# A nanobody against an oxidoreductase subunit

## The starting interface

The starting design is a nanobody that rests against the helices and C-terminal tail of its target, NAD(P)H-dependent oxidoreductase subunit E from Bacillota (possibly a single domain of it). Every structure and outcome here comes from computation, with no assay behind it.

Target: MKIEICVGSSCTMMSAMNILDYFEDWAENMRERAEEAEVEIEEIEVIPIKCRRNCKGAYDASPVVYINGEIIENANNDKILEEIFKVYDFKGLM

Starting nanobody: QVQLQESGGGLVQPGGSLRLSCAASGSISDFYLLGWYRQPPGKQREWVATIFRSGGAYYADSVKGRFAISRDNAKNTVYLQMNDLKPEDTAVYYCNAEDFSENSWGQGTQVTVSS

Numbering runs sequentially along each chain and follows no antibody scheme.

In CDR2, Phe52 and Tyr58 cover the target helix bearing Glu82 and Phe85. Ser54 and Tyr58 hydrogen-bond to that glutamate, while Arg53 pairs with target Asp78. In CDR1, Tyr32 lies near target Asn77 and Leu81, and Leu33 meets target Phe85 and Met94. In CDR3, Glu98 pairs with target Arg33, and Phe100 reaches target Tyr22 and Trp26.

Each step mutates the running best, initially this design, and is compared with it.

## CDR3 and CDR1 around Met94

Step 1 puts alanine in place of Glu98 and serine in place of Asp99. It comes out ahead in the prediction and becomes the running best. The salt bridge to target Arg33 and a backbone hydrogen bond to target Tyr22 disappear, but Ala98 now touches target Met94. Binder Leu33 gains target Phe90, while binder Tyr37 trades Met94 for Gly92, whose backbone also bonds to binder Asn103. Smaller, neutral side chains may let the tail settle better, though neither mutation can be credited alone.

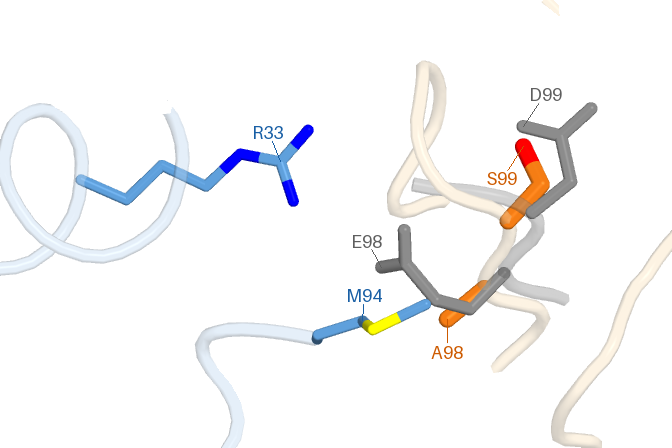
Alanine and serine in place of Glu98 and Asp99 near target Arg33 and Met94, with old side chains gray, new ones orange and target residues blue. Dashes in these pictures mark polar contacts in a single prediction; a bond that most other predictions lack is treated as absent in the text.

Step 2, isoleucine in place of Leu33 and tryptophan in place of Phe100, falls far behind in the prediction. Phe100 has been contacting target Tyr22, Phe23, Trp26, Asn77, Leu81 and Met94; tryptophan keeps only Tyr22 of these. Ile33 merely grazes the tail. Both replacements are hydrophobic, so shape is the likelier problem.

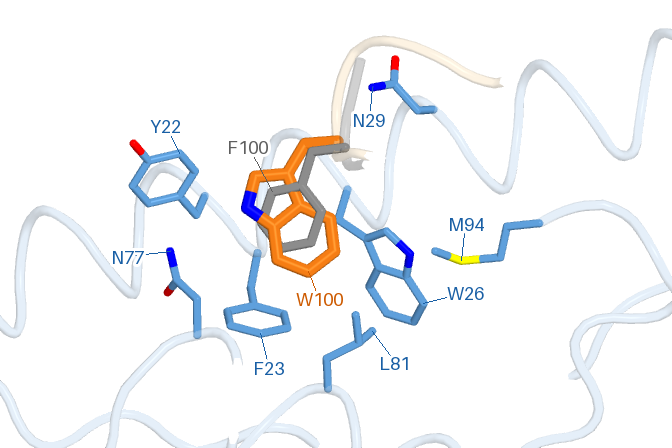
Tryptophan in place of Phe100, with target residues including Tyr22, Trp26 and Leu81.

Step 3 tries isoleucine in place of Phe100 and is predicted to be very harmful. Isoleucine retains target Tyr22 and Trp26 and adds Asp25, but loses Phe23, Asn77, Leu81 and Met94. In this design, the ring's longer reach apparently matters.

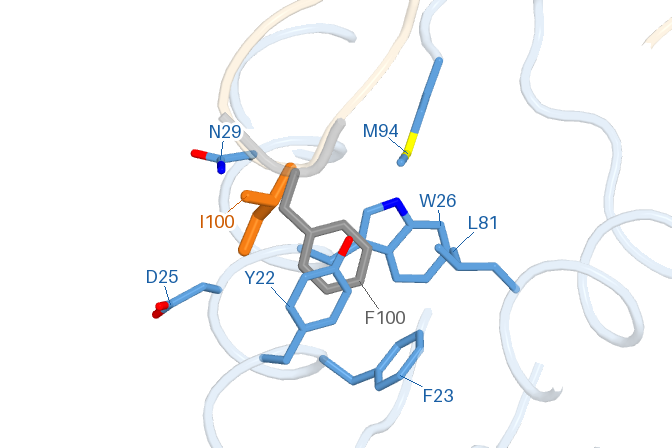
Isoleucine in place of Phe100, with target residues including Tyr22, Asp25 and Trp26.

## The CDR2 turn

With proline in place of Ser54, step 4 lands far behind in the prediction. Serine hydrogen-bonds to target Glu82, whereas the mutant cannot be placed reliably. Proline restricts the backbone and lacks an amide hydrogen, so it may distort the turn.

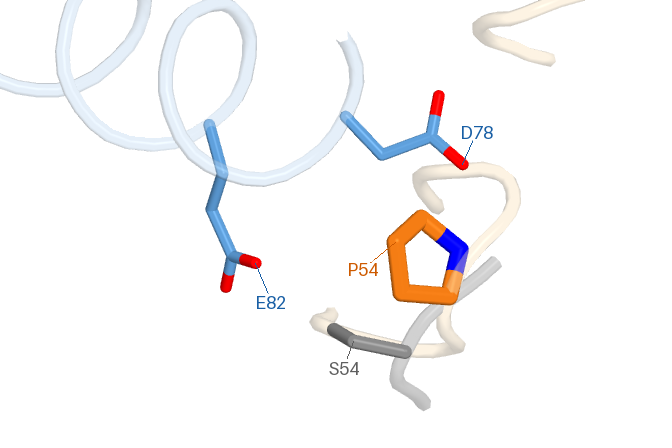
Proline in place of Ser54, near target Asp78 and Glu82.

Step 5 combines lysine in place of Gly56 with tryptophan in place of Phe100, and the predicted harm is large. Gly56 has only brushed target Glu82, while Phe100 has made extensive contacts. The mutant's placement is too uncertain to explain the loss, although tryptophan is common to this step and step 2.

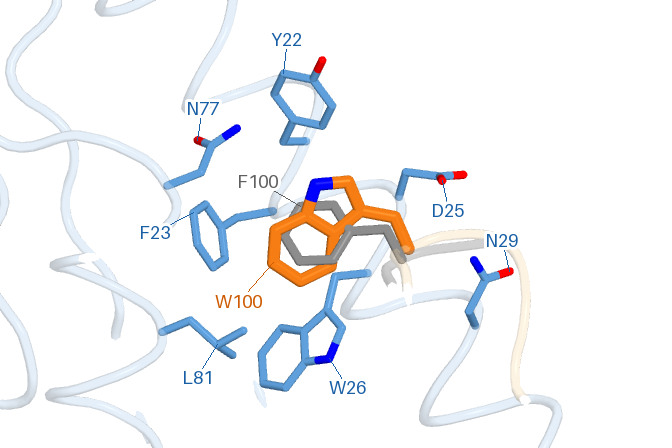
Tryptophan in place of Phe100, with target residues including Tyr22, Phe23 and Trp26.

## CDR1 between the helices and the tail

Step 6 introduces glutamate in place of Tyr32 and methionine in place of Leu33. The pair is predicted to be helpful and is carried forward. Tyrosine's hydrogen bond to target Asn77 gives way to one from glutamate to target Tyr22. Glu32 also touches target Leu81 and Met94, though it sits near the like-charged Asp78. Flexible Met33 adds target Phe85 to Phe90 and Met94. Together they seem to fit this largely hydrophobic patch better. Meanwhile, binder Phe100 leaves target Phe23 and Leu81, loses its backbone bond to Asn29 and picks up Asp25.

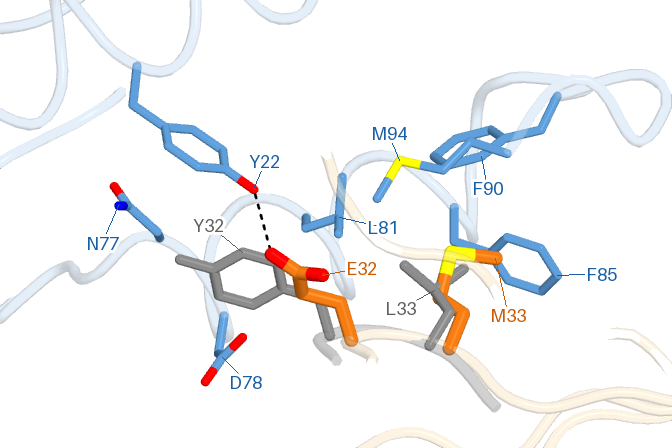
Glutamate and methionine in place of Tyr32 and Leu33, with target residues including Tyr22, Leu81, Phe85 and Met94.

## The Glu82–Phe85 helix and the rim near Arg33

Step 7, isoleucine in place of Thr50 and lysine in place of Ser101, comes out behind in the prediction. Position 50 still touches target Phe85, and position 101 still skims target Arg33. The contacts do not explain the loss, though a lysine near arginine could be unfavorable.

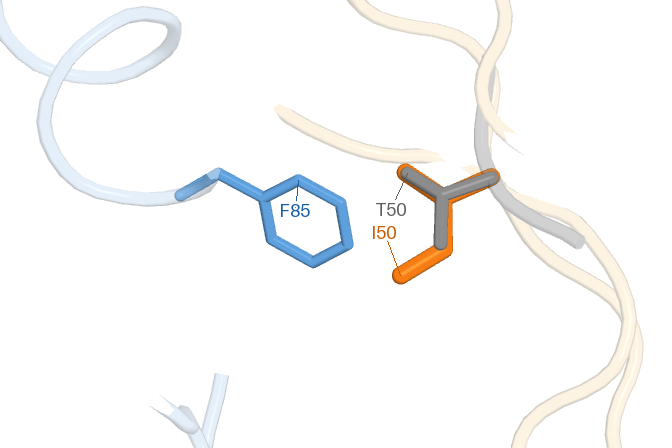
Isoleucine in place of Thr50, beside target Phe85.

Step 8 places leucine at two sites, in place of Met33 and of Tyr58, and is predicted to be very harmful. Leu33 keeps methionine's partners. Leu58 retains target Phe85 and Lys86 but loses both the packing and the hydrogen bond with Glu82, making it the likelier cause.

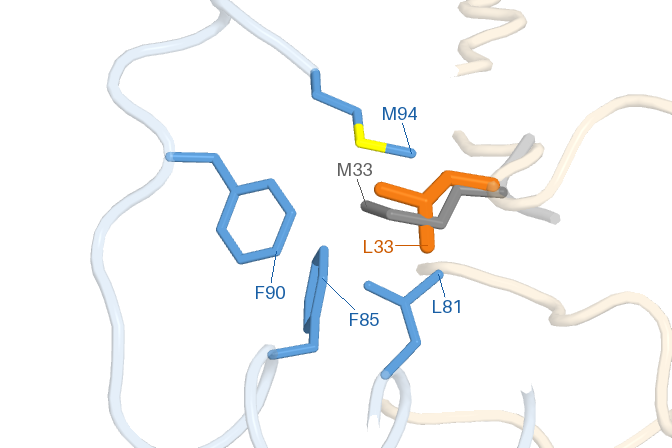
Leucine in place of Met33, with target Leu81, Phe85, Phe90 and Met94.

In step 9, glycine in place of Thr50 and arginine in place of Ser54 leave the design behind in the prediction. Arginine turns serine's hydrogen bond with target Glu82 into a salt bridge and reaches target Asp78 and Lys79. However, glycine gives up target Phe85, and binder Met33 loses target Met94. The lost packing may outweigh the new charge pair.

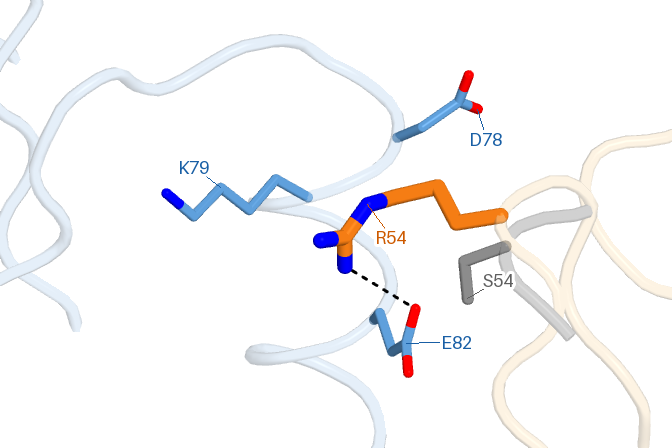
Arginine in place of Ser54, with target Asp78, Lys79 and Glu82.

Step 10 has tyrosine in place of Ser54 and glutamine in place of Ser101. The prediction is about level, so the running best stands. Tyr54 leans against target Asp78 and drops the hydrogen bond to Glu82, but the backbone of binder Gly56 supplies one, perhaps compensating. Gln101 stays at the fringe, near target Arg33.

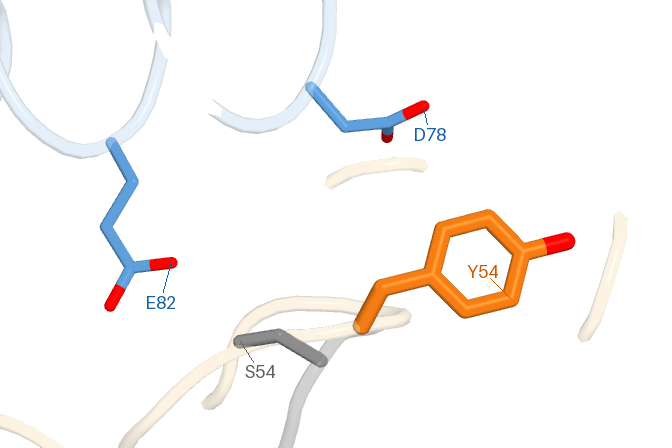
Tyrosine in place of Ser54, with target Asp78 and Glu82.

Leucine in place of Gly56, step 11, is predicted to be harmful. Like glycine, it hardly meets target Glu82, but binder Tyr58 now loses its hold on that residue. A side chain here may disturb the loop that positions the tyrosine.

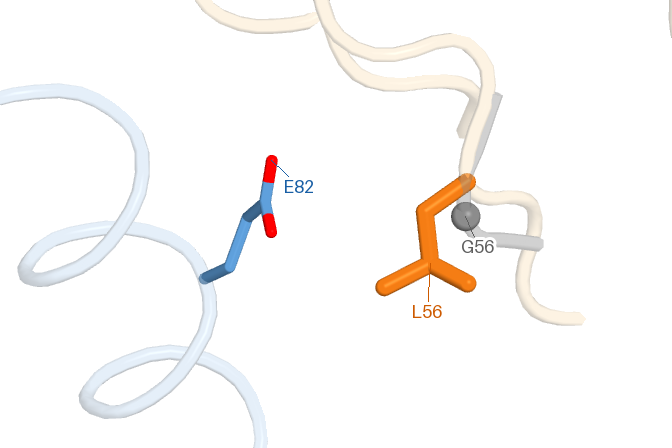
Leucine in place of Gly56, near target Glu82.

Step 12, threonine in place of Ser101, is predicted to be harmless but no improvement, and is not kept. Both residues make only glancing contact with target Arg33, so the added methyl group probably has little to do.

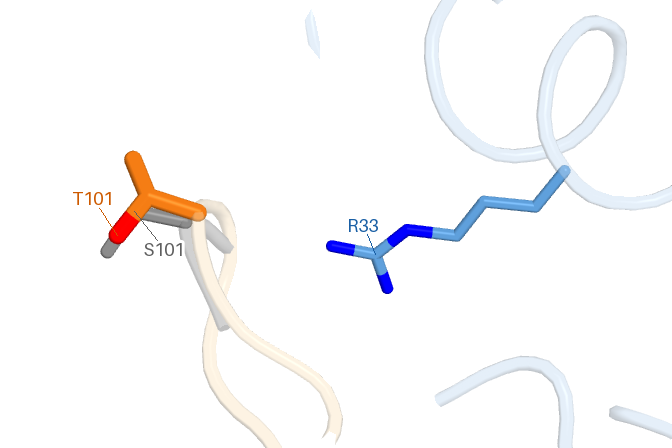
Threonine in place of Ser101, near target Arg33.

Arginine in place of Tyr58 puts step 13 far behind in the prediction. A positive charge might seem to suit target Glu82, yet arginine loses that contact, keeping only Phe85 and Lys86. Binder Phe52 also loses target Leu81. Tyrosine's rigid ring probably holds its hydroxyl where a flexible chain does not settle.

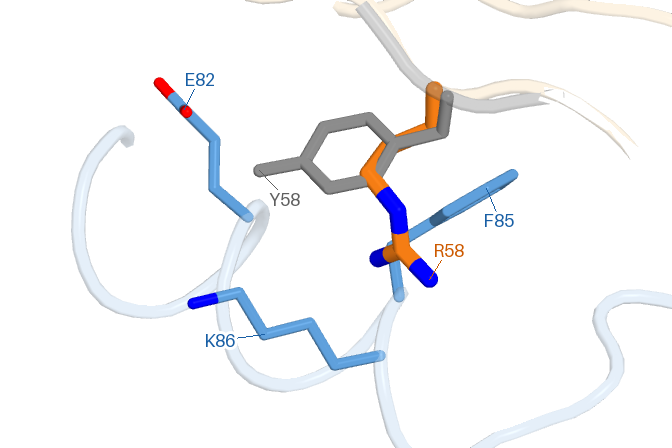
Arginine in place of Tyr58, with target Glu82, Phe85 and Lys86.

Step 14 uses lysine in place of Tyr58, with a large predicted loss. The same contacts disappear, and the new charge lies close to target Lys86. All three replacements of Tyr58 lose target Glu82, which suggests that this contact anchors the loop.

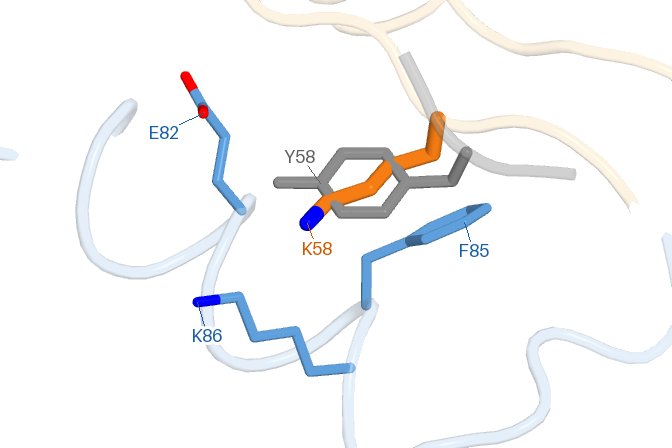
Lysine in place of Tyr58, with target Glu82, Phe85 and Lys86.

## CDR3 at the tail and the Tyr22–Trp26 helix

Step 15, leucine in place of Ala98, is predicted to be very harmful. Leucine still touches target Met94, but binder Tyr37 and Trp105 lose target Gly92, and binder Asn103 loses its bond to the backbone of target Leu93. The extra bulk probably pushes the tail away, consistent with step 1.

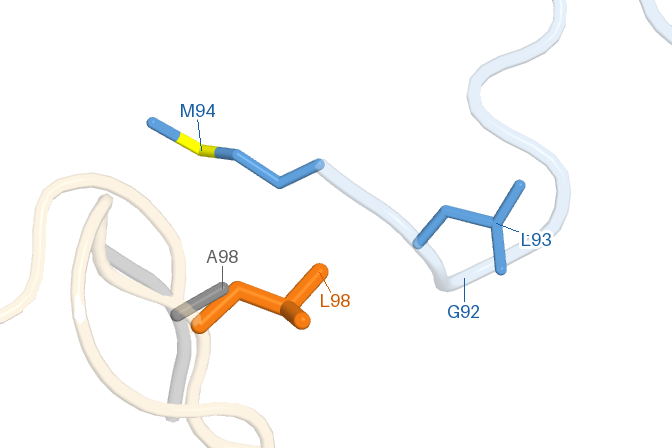
Leucine in place of Ala98, with target Gly92, Leu93 and Met94.

Step 16 returns to isoleucine in place of Phe100. It comes out ahead in the prediction and becomes the running best. Isoleucine preserves the contacts with target Tyr22, Asp25 and Trp26 and the backbone bond to Arg33, and adds a backbone bond to Asn29. Binder Glu32 is also no longer close to target Asp78.

The same mutation is predicted to be very harmful in step 3, and only the CDR1 pair separates the two backgrounds. With Glu32 and Met33 present, the phenylalanine no longer has its wider contacts, so isoleucine presumably has less to lose.

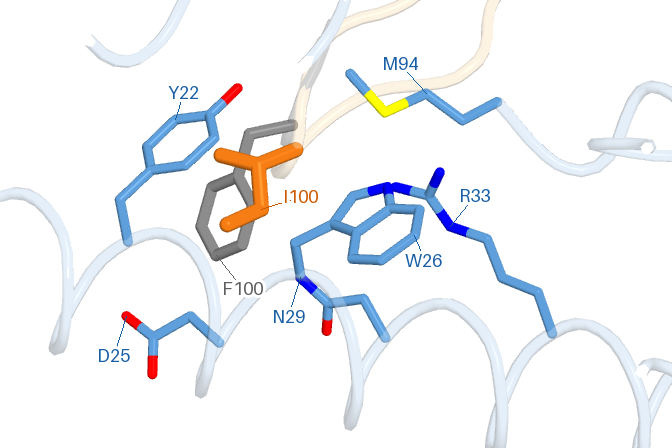
Isoleucine in place of Phe100, with target residues including Tyr22, Trp26, Asn29 and Arg33.

## The whole interface

The overall best carries Glu32, Met33, Ala98, Ser99 and Ile100, from steps 1, 6 and 16. It comes out far ahead of the start in the prediction, with a confidently modelled interface.

Final nanobody: QVQLQESGGGLVQPGGSLRLSCAASGSISDFEMLGWYRQPPGKQREWVATIFRSGGAYYADSVKGRFAISRDNAKNTVYLQMNDLKPEDTAVYYCNAASISENSWGQGTQVTVSS

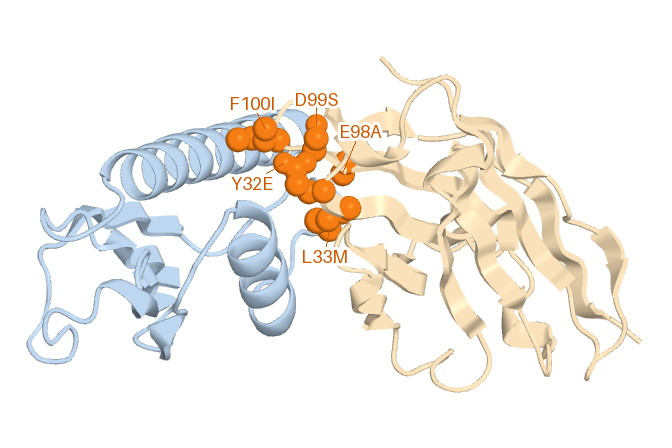
The final complex, with the target pale blue, the binder pale orange and side chains that differ from the start as orange spheres.

Along the target's Asp78–Lys86 stretch, the predictions favor aromatic cover with well-placed polar groups. Binder Tyr58 bonds to Glu82 and joins Trp47, Thr50 and Phe52 around Phe85, while Arg53 pairs with Asp78. Of these, only positions 50 and 58 are varied, and the original residues fare best.

Near the target's tail, they favor a small residue at binder position 98 and the Glu32–Met33 pair, which supplies a hydrogen-bond acceptor for target Tyr22 and a flexible hydrophobic chain for Phe90 and Met94. Position 100 needs a hydrophobic side chain against target Tyr22 and Trp26: phenylalanine with the original CDR1, isoleucine with the new one. Position 101 appears to contribute little.

The predictions disfavor proline at 54, leucine at 56 or 98, and replacing Tyr58, even with a charge complementary to target Glu82. Tryptophan at 100 also fares poorly, though it is tested only alongside other mutations.